Mutating a nanobody against 7,8-dihydroneopterin aldolase

The target is 7,8-dihydroneopterin aldolase from Chitinophagia: MSIHNHMRISLNQVSFLGYHGMYAEEKKIGNNFIVDLYVDFTPAQNSITHLEHTVDYVTVFELVQKRMAIPTSLIETIVGDLADQILNEYSLVQEVYIKITKEKMPIKNFEGNISVALTKKRVV

The starting nanobody, numbered sequentially along its chain, is: QVQLQESGGGLVQAGGSLRLSCTASGRTFSDYAMGWFRQAPGKEREFVATVSPDGDFTDYADSVKGRFTISRDNAKNTVYLQMNSLKPEDTAVYYCAAFAPVVFGGPEPGNYWGQGTQVTVSS

The two are predicted to dock like this:
């Protein structure tokens, strides 16, 4: 078979109550964080009939959930840790993208949110 | 509900060491990330350290890196703060905290705080 398949599995707009931030008050009050994530891979088989042929998005969500439960000063650390974990845990994954959006900012007169995004690719 | 009790505070001379303990009662201590915070009189509460539920990830305030070590013993439902090379500016009430920031269906959502233990570092 000469057809090359490429697949993307995405977690879209997944919401978490988290206690991330540089300030103690952020760790006391908490904030809403939105995670957008995709993984790109070439399926192990052209016909996907088993979980080993693909990336299990439930286990990816559980990995994100576990990491978001740990109060962390910098969002940049979280996206880096998640990207490394996903690449290490899922050998099929060729590229991972993670964006974390912090919905409220402790900045006077700031209306909006901020996000940190990371794309990491397997080098082989 | 998680109830937290700190201990191990006291008076120590600069350069000395103390080990704080925080014992949790209630369900599923191993599900919570734990942390230490401190508050000097007239100042805002300050982050000190956090540790992940399994103990594999830690984070520290810059002011304590290299001097303080957070750890946990899930069999004893206890989190520790080893404080070395203490300085007068480390004088504060130290608070233990437990965090459940994930919305995913845990029976005890939110964060919880202990009553605090005094640490006084004399010059």

Every structure and binding effect here is a computed, presumably reasonable guess, not a measurement.

Problem: What does Ala33→Asn + Phe57→Trp + Phe99→Glu do to the starting nanobody?

Solution: Predicted binding is weaker, so the start remains the current lead. The model cannot place this design reliably. Phe99 originally rests against target Tyr19 and Pro71, a patch that may tolerate a charge poorly, but the larger side chains at 33 and 57 could also matter.

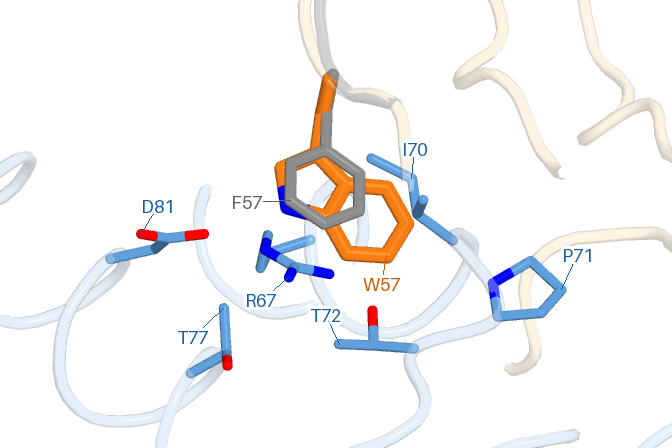
Phe57→Trp overlaid on the earlier pose near target Arg67 and Ile70, with the old side chain gray, the new orange and target residues blue. Each close-up shows one of several predicted models, with close polar atoms joined by dashes; only those that persist from model to model count as bonds in the text.

Problem: How does Ala33→Ile + Phe104→Asn + Asn111→Tyr fare?

Solution: It is less likely to bind, by the model. No trustworthy pose emerges to explain why. Tyrosine may forfeit Asn111's hydrogen bond to the backbone of target Lys28, or isoleucine may crowd the target loop around Ile70.

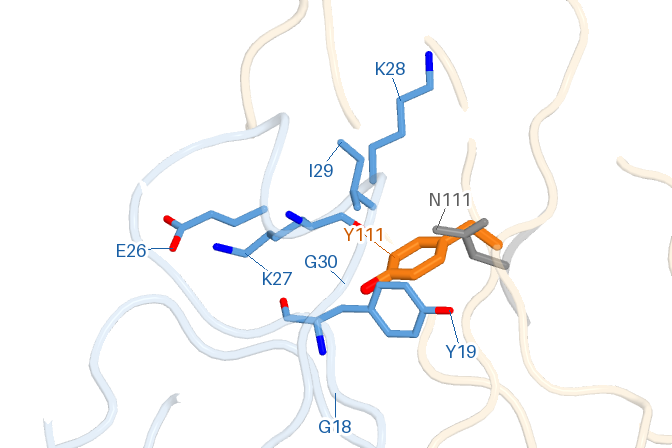
Asn111→Tyr overlaid on the earlier pose near target Tyr19 and Lys28.

Problem: What comes of Pro53→Gln + Pro101→Ala + Phe104→Tyr?

Solution: The modelled interface improves greatly, making this the current lead. Phe104 only grazed target Gln65, whereas Tyr104 lies against target Leu17, Asn31 and Asn32 and hydrogen-bonds to the target's Lys104. Gln53 keeps proline's contact with target Ile70 and adds a hydrogen bond to the Lys66 backbone, while binder position 101 shifts from target Ala69 to Gln65. Together, these gains appear to outweigh lost contacts with target Ala24 and Ser73.

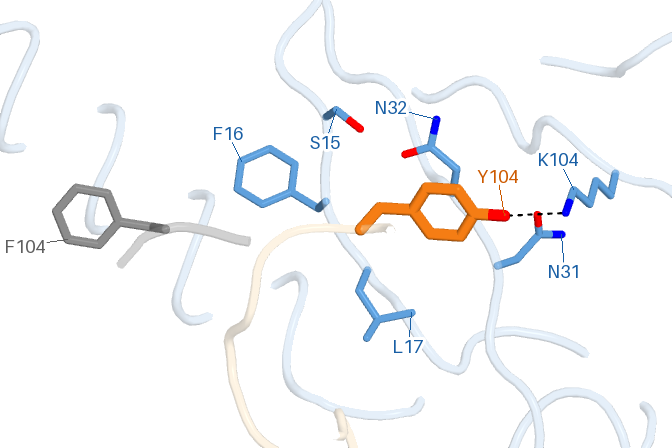
Phe104→Tyr near target Leu17, Asn31, Asn32 and Lys104, with the old binder overlaid on the new pose.

Problem: What happens with Val102→Leu + Gly110→Ser in CDR3, the third binding loop?

Solution: Predicted binding is much weaker. Val102's packing against target Leu17 gives way to a backbone hydrogen bond, Ser110 gains a hydrogen bond to target Tyr19, and the binder's Tyr104 trades target Asn31 for Ser15. These contacts do not readily explain so large a drop.

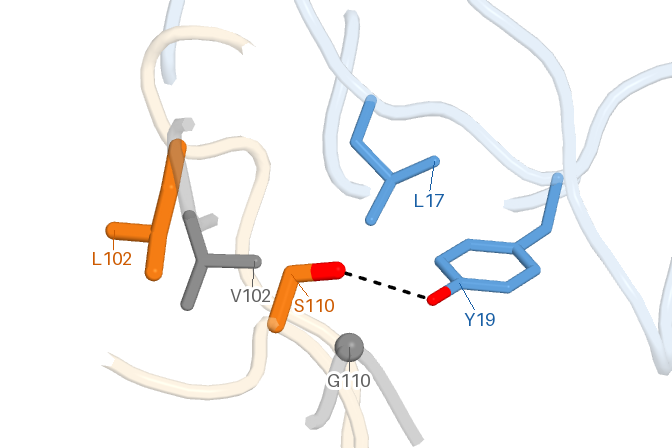
Val102→Leu + Gly110→Ser beside target Leu17 and Tyr19.

Problem: How does Ser52→Asp + Asn111→Ile compare with the current lead?

Solution: It is predicted to bind worse. Both positions keep their packing, against target Ile70 and Tyr19 respectively. However, isoleucine lacks asparagine's amide, and the hydrogen bond to the target's Lys28 backbone disappears. Aspartate's charge beside nonpolar Ile70 may add to the cost.

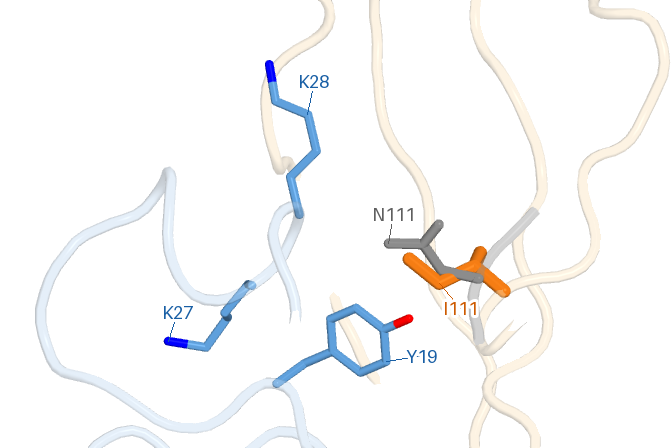
Asn111→Ile with target Tyr19, Lys27 and Lys28.

Problem: What is the effect of Phe57→Leu + Val103→Pro?

Solution: Predicted binding is stronger, and both mutations join the current lead. Leu57 settles against target Arg67, which phenylalanine was only brushing. Pro103 makes little contact but may stiffen CDR3 usefully: Ala101 now reaches target Phe16, and Asn111 gains a hydrogen bond to the target's Lys27 backbone.

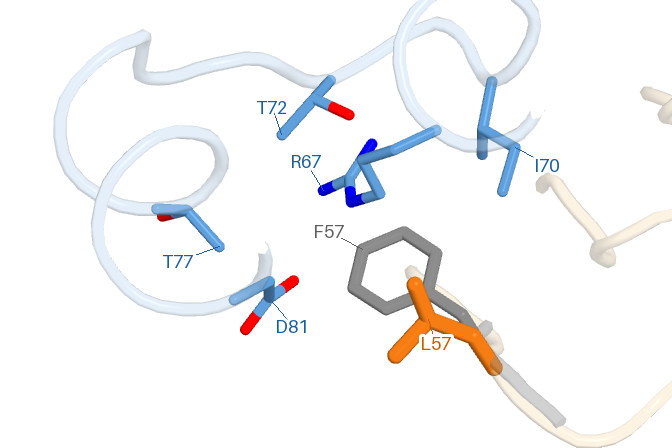
Phe57→Leu with target Arg67, Ile70 and Asp81.

Problem: What does Ala33→His + Ser52→Asp + Asp54→Gln change?

Solution: The design is far less likely to bind, by the model, and its pose is uncertain. In the current lead, Ala33 and Ser52 sit against target Ile70, where bulk or charge may fit badly. Neutral glutamine also cannot reproduce Asp54's salt bridge to target Lys66.

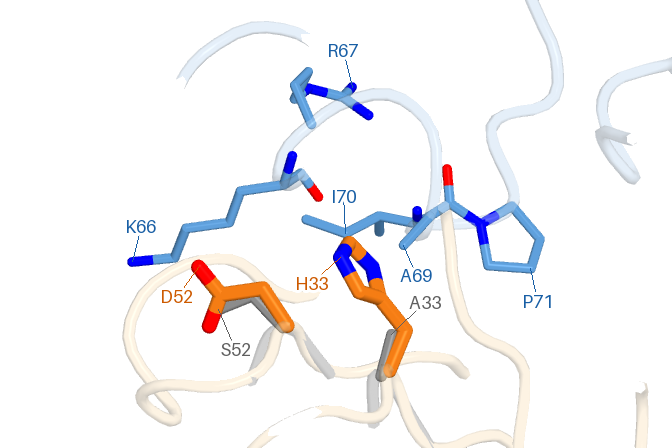
Ala33→His + Ser52→Asp overlaid on the earlier pose near target Lys66 and Ile70.

Problem: How does the interface respond to Ser52→Gly + Asp59→Glu in CDR2?

Solution: The modelled interface improves, and this becomes the current lead. Asp59 scarcely reached target Ser73, but glutamate, one carbon longer, hydrogen-bonds to both its side chain and backbone. Gly52 gives up most contact with target Ile70, while framework Phe37 regains target Ala24. Extra reach is a plausible cause, though glycine may contribute.

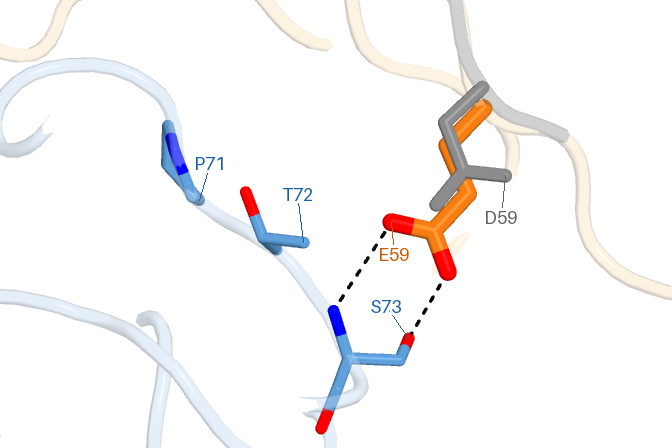
Asp59→Glu with target Pro71, Thr72 and Ser73.

Problem: What follows from Ala33→Gly + Phe99→Val?

Solution: This design is predicted to bind worse. Val99 retains target Tyr19 and Pro71 and adds Ala69, but Gly33 loses alanine's contact with target Ile70. The binder also lets go of target Ala24 and Arg67. A new hydrogen bond from Thr50 to the target's Pro71 backbone apparently cannot offset the lost packing.

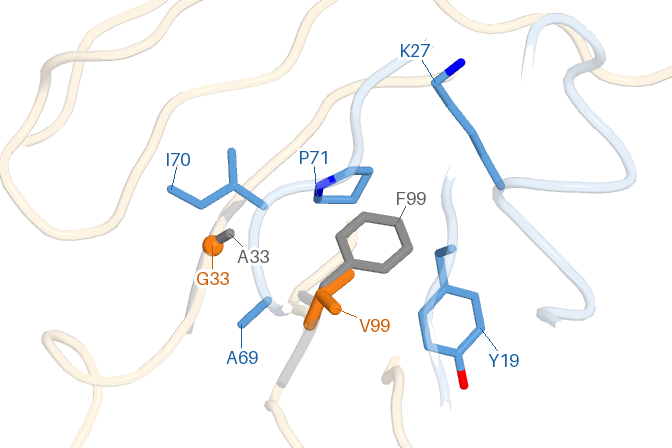
Ala33→Gly + Phe99→Val with target Tyr19, Ala69, Ile70 and Pro71.

Problem: What about Leu57→Ser + Tyr104→Arg?

Solution: The modelled interface deteriorates. Ser57 loses leucine's hold on target Arg67, and of tyrosine's four target partners, Arg104 keeps only Asn32. A positive charge may also be unwelcome near the target's Lys104.

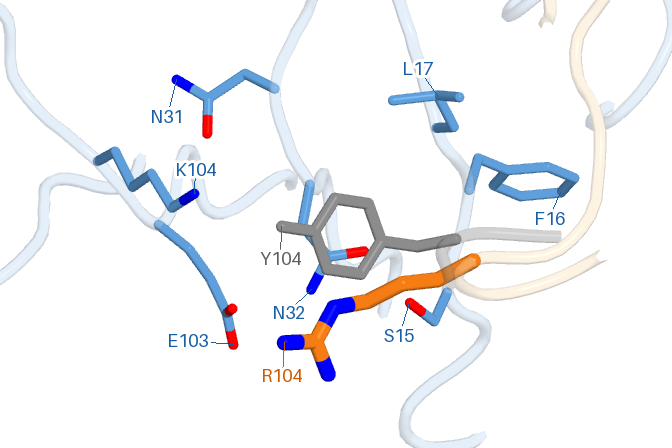
Tyr104→Arg with target Leu17, Asn32 and Lys104.

Problem: How does Gly52→Lys + Glu59→Asp turn out?

Solution: Predicted binding falls sharply. The shorter Asp59 loses both hydrogen bonds to target Ser73. Lys52 gains packing against target Ile70, but its neighbour Gln53 loses that contact, and Asp54's salt bridge to target Lys66 breaks. The long, charged lysine may be displacing CDR2.

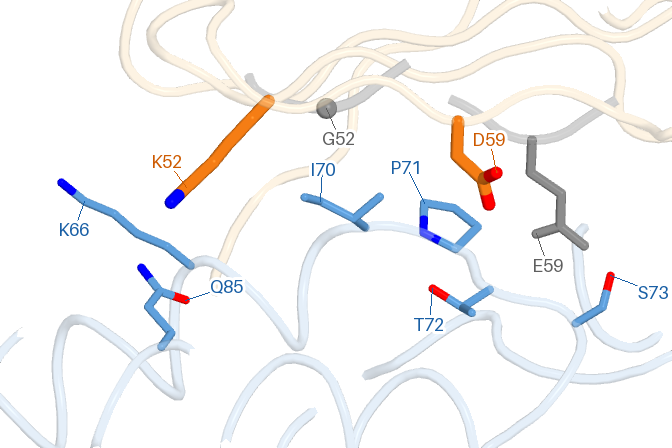
Gly52→Lys + Glu59→Asp with target Lys66, Ile70 and Ser73.

Problem: What does the model make of Asp54→Tyr + Tyr104→Asn?

Solution: It predicts weaker binding. Tyr54 merely skims target Lys66, where aspartate formed a salt bridge. Asn104 still meets target Leu17 and Asn32 but misses Asn31 and the hydrogen bond to Lys104, perhaps because it is too short.

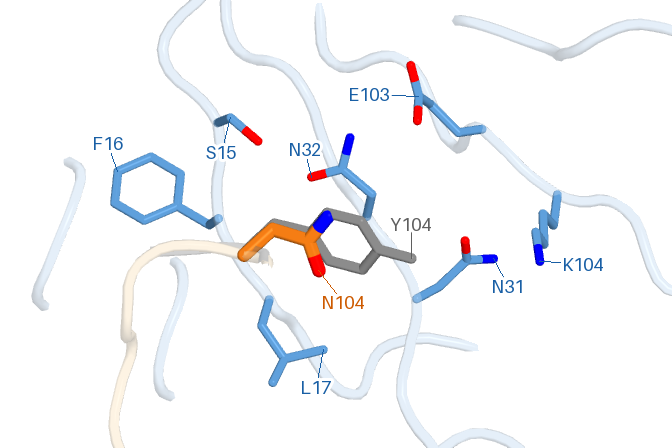
Tyr104→Asn with target Leu17, Asn31, Asn32 and Lys104.

Problem: What results from Thr50→Trp + Asn111→Phe?

Solution: The modelled interface deteriorates badly. Trp50 makes fuller contact with target Pro71, and Phe111 stays against target Tyr19, but Asn111's hydrogen bonds to target Tyr19 and Lys28 vanish. The binder's Phe37 and Gln53 also lose packing, suggesting that the added rings disturb the wider fit.

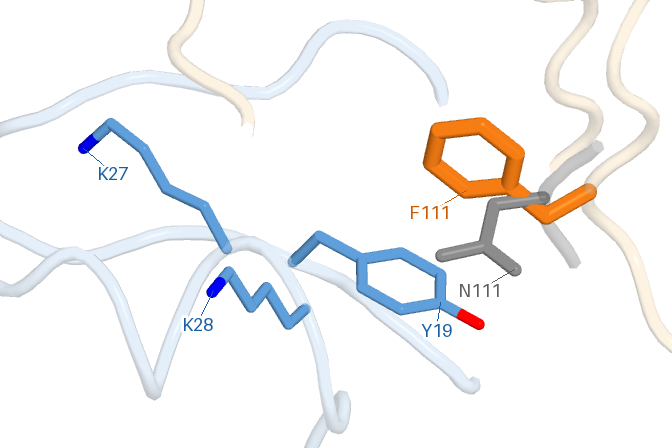
Asn111→Phe with target Tyr19, Lys27 and Lys28.

Problem: Where does Leu57→Ala + Tyr104→Val leave the design?

Solution: It is less likely to bind, by the model. Ala57 no longer reaches target Arg67. Val104 preserves contact with target Leu17 and Asn32, but loses Asn31 and has no hydroxyl to offer Lys104. Either shortening could be responsible.

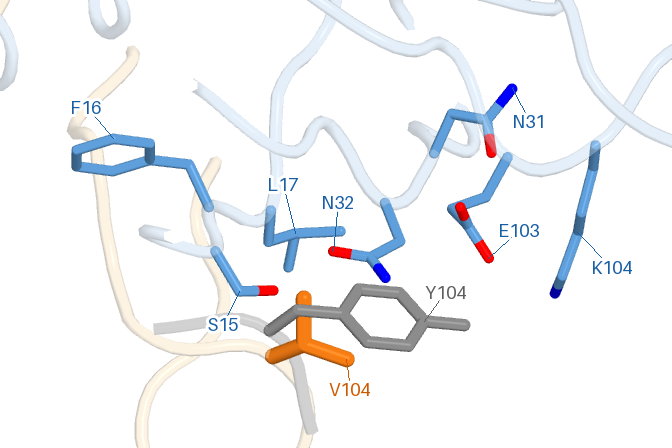
Tyr104→Val with target Leu17, Asn31, Asn32 and Lys104.

Problem: How does Gly52→Leu + Phe99→Arg perform?

Solution: It is predicted to bind far worse, and there is no dependable pose to inspect. Arginine may put a charge where Phe99 covered target Tyr19 and Pro71, while leucine may crowd target Ile70.

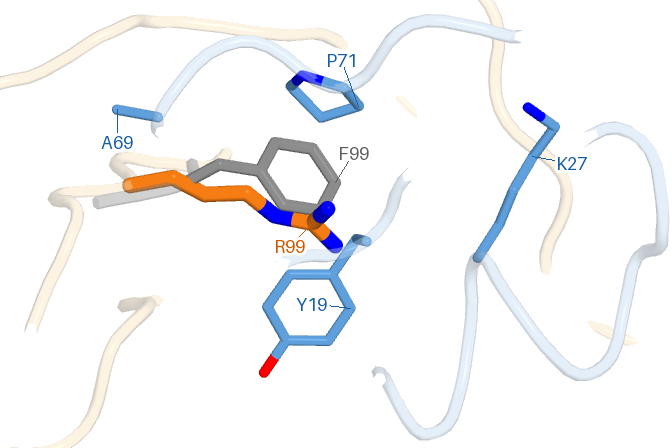
Phe99→Arg overlaid on the earlier pose near target Tyr19 and Pro71.

The best design overall, predicted to bind far better than the start, carries Ser52→Gly + Pro53→Gln + Phe57→Leu + Asp59→Glu + Pro101→Ala + Val103→Pro + Phe104→Tyr: QVQLQESGGGLVQAGGSLRLSCTASGRTFSDYAMGWFRQAPGKEREFVATVGQDGDLTEYADSVKGRFTISRDNAKNTVYLQMNSLKPEDTAVYYCAAFAAVPYGGPEPGNYWGQGTQVTVSS

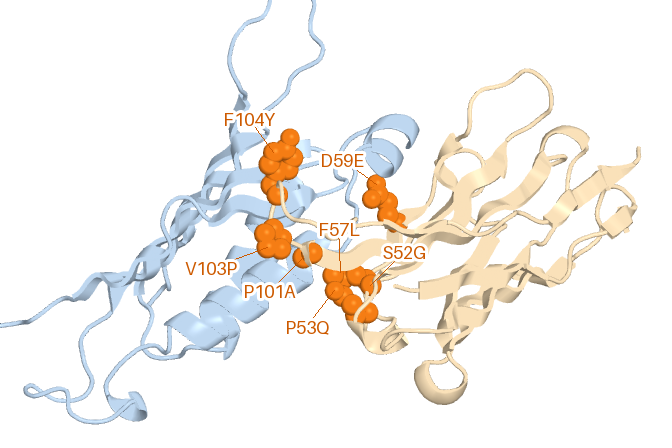
The final complex, with the target pale blue, the binder pale orange and mutated side chains as orange spheres.

In this confidently modelled interface, the predictions favor a CDR3 that combines packing with hydrogen bonds. That means tyrosine at 104 to span target Leu17, Asn31, Asn32 and Lys104, phenylalanine at 99 for target Tyr19 and Pro71, and asparagine at 111 for target Tyr19 and Lys28. Compact Ala101 and Val102 cover target Phe16 and Leu17, while framework aromatics Phe37, Phe47 and Trp113 rest along target Lys27 and Lys28.

In CDR2, the predictions favor glutamine at 53 and aspartate at 54 for target Lys66, leucine at 57 for target Arg67, and glutamate at 59 for target Ser73. They lean toward small residues beside target Ile70, namely the binder's Ala33 and Gly52. They disfavor bulk at those two positions, charge at 99, losing the ring at 104 or the amide at 111, and enlarging 102 and 110 together. Because the mutations come in groups, each single-position preference remains an inference.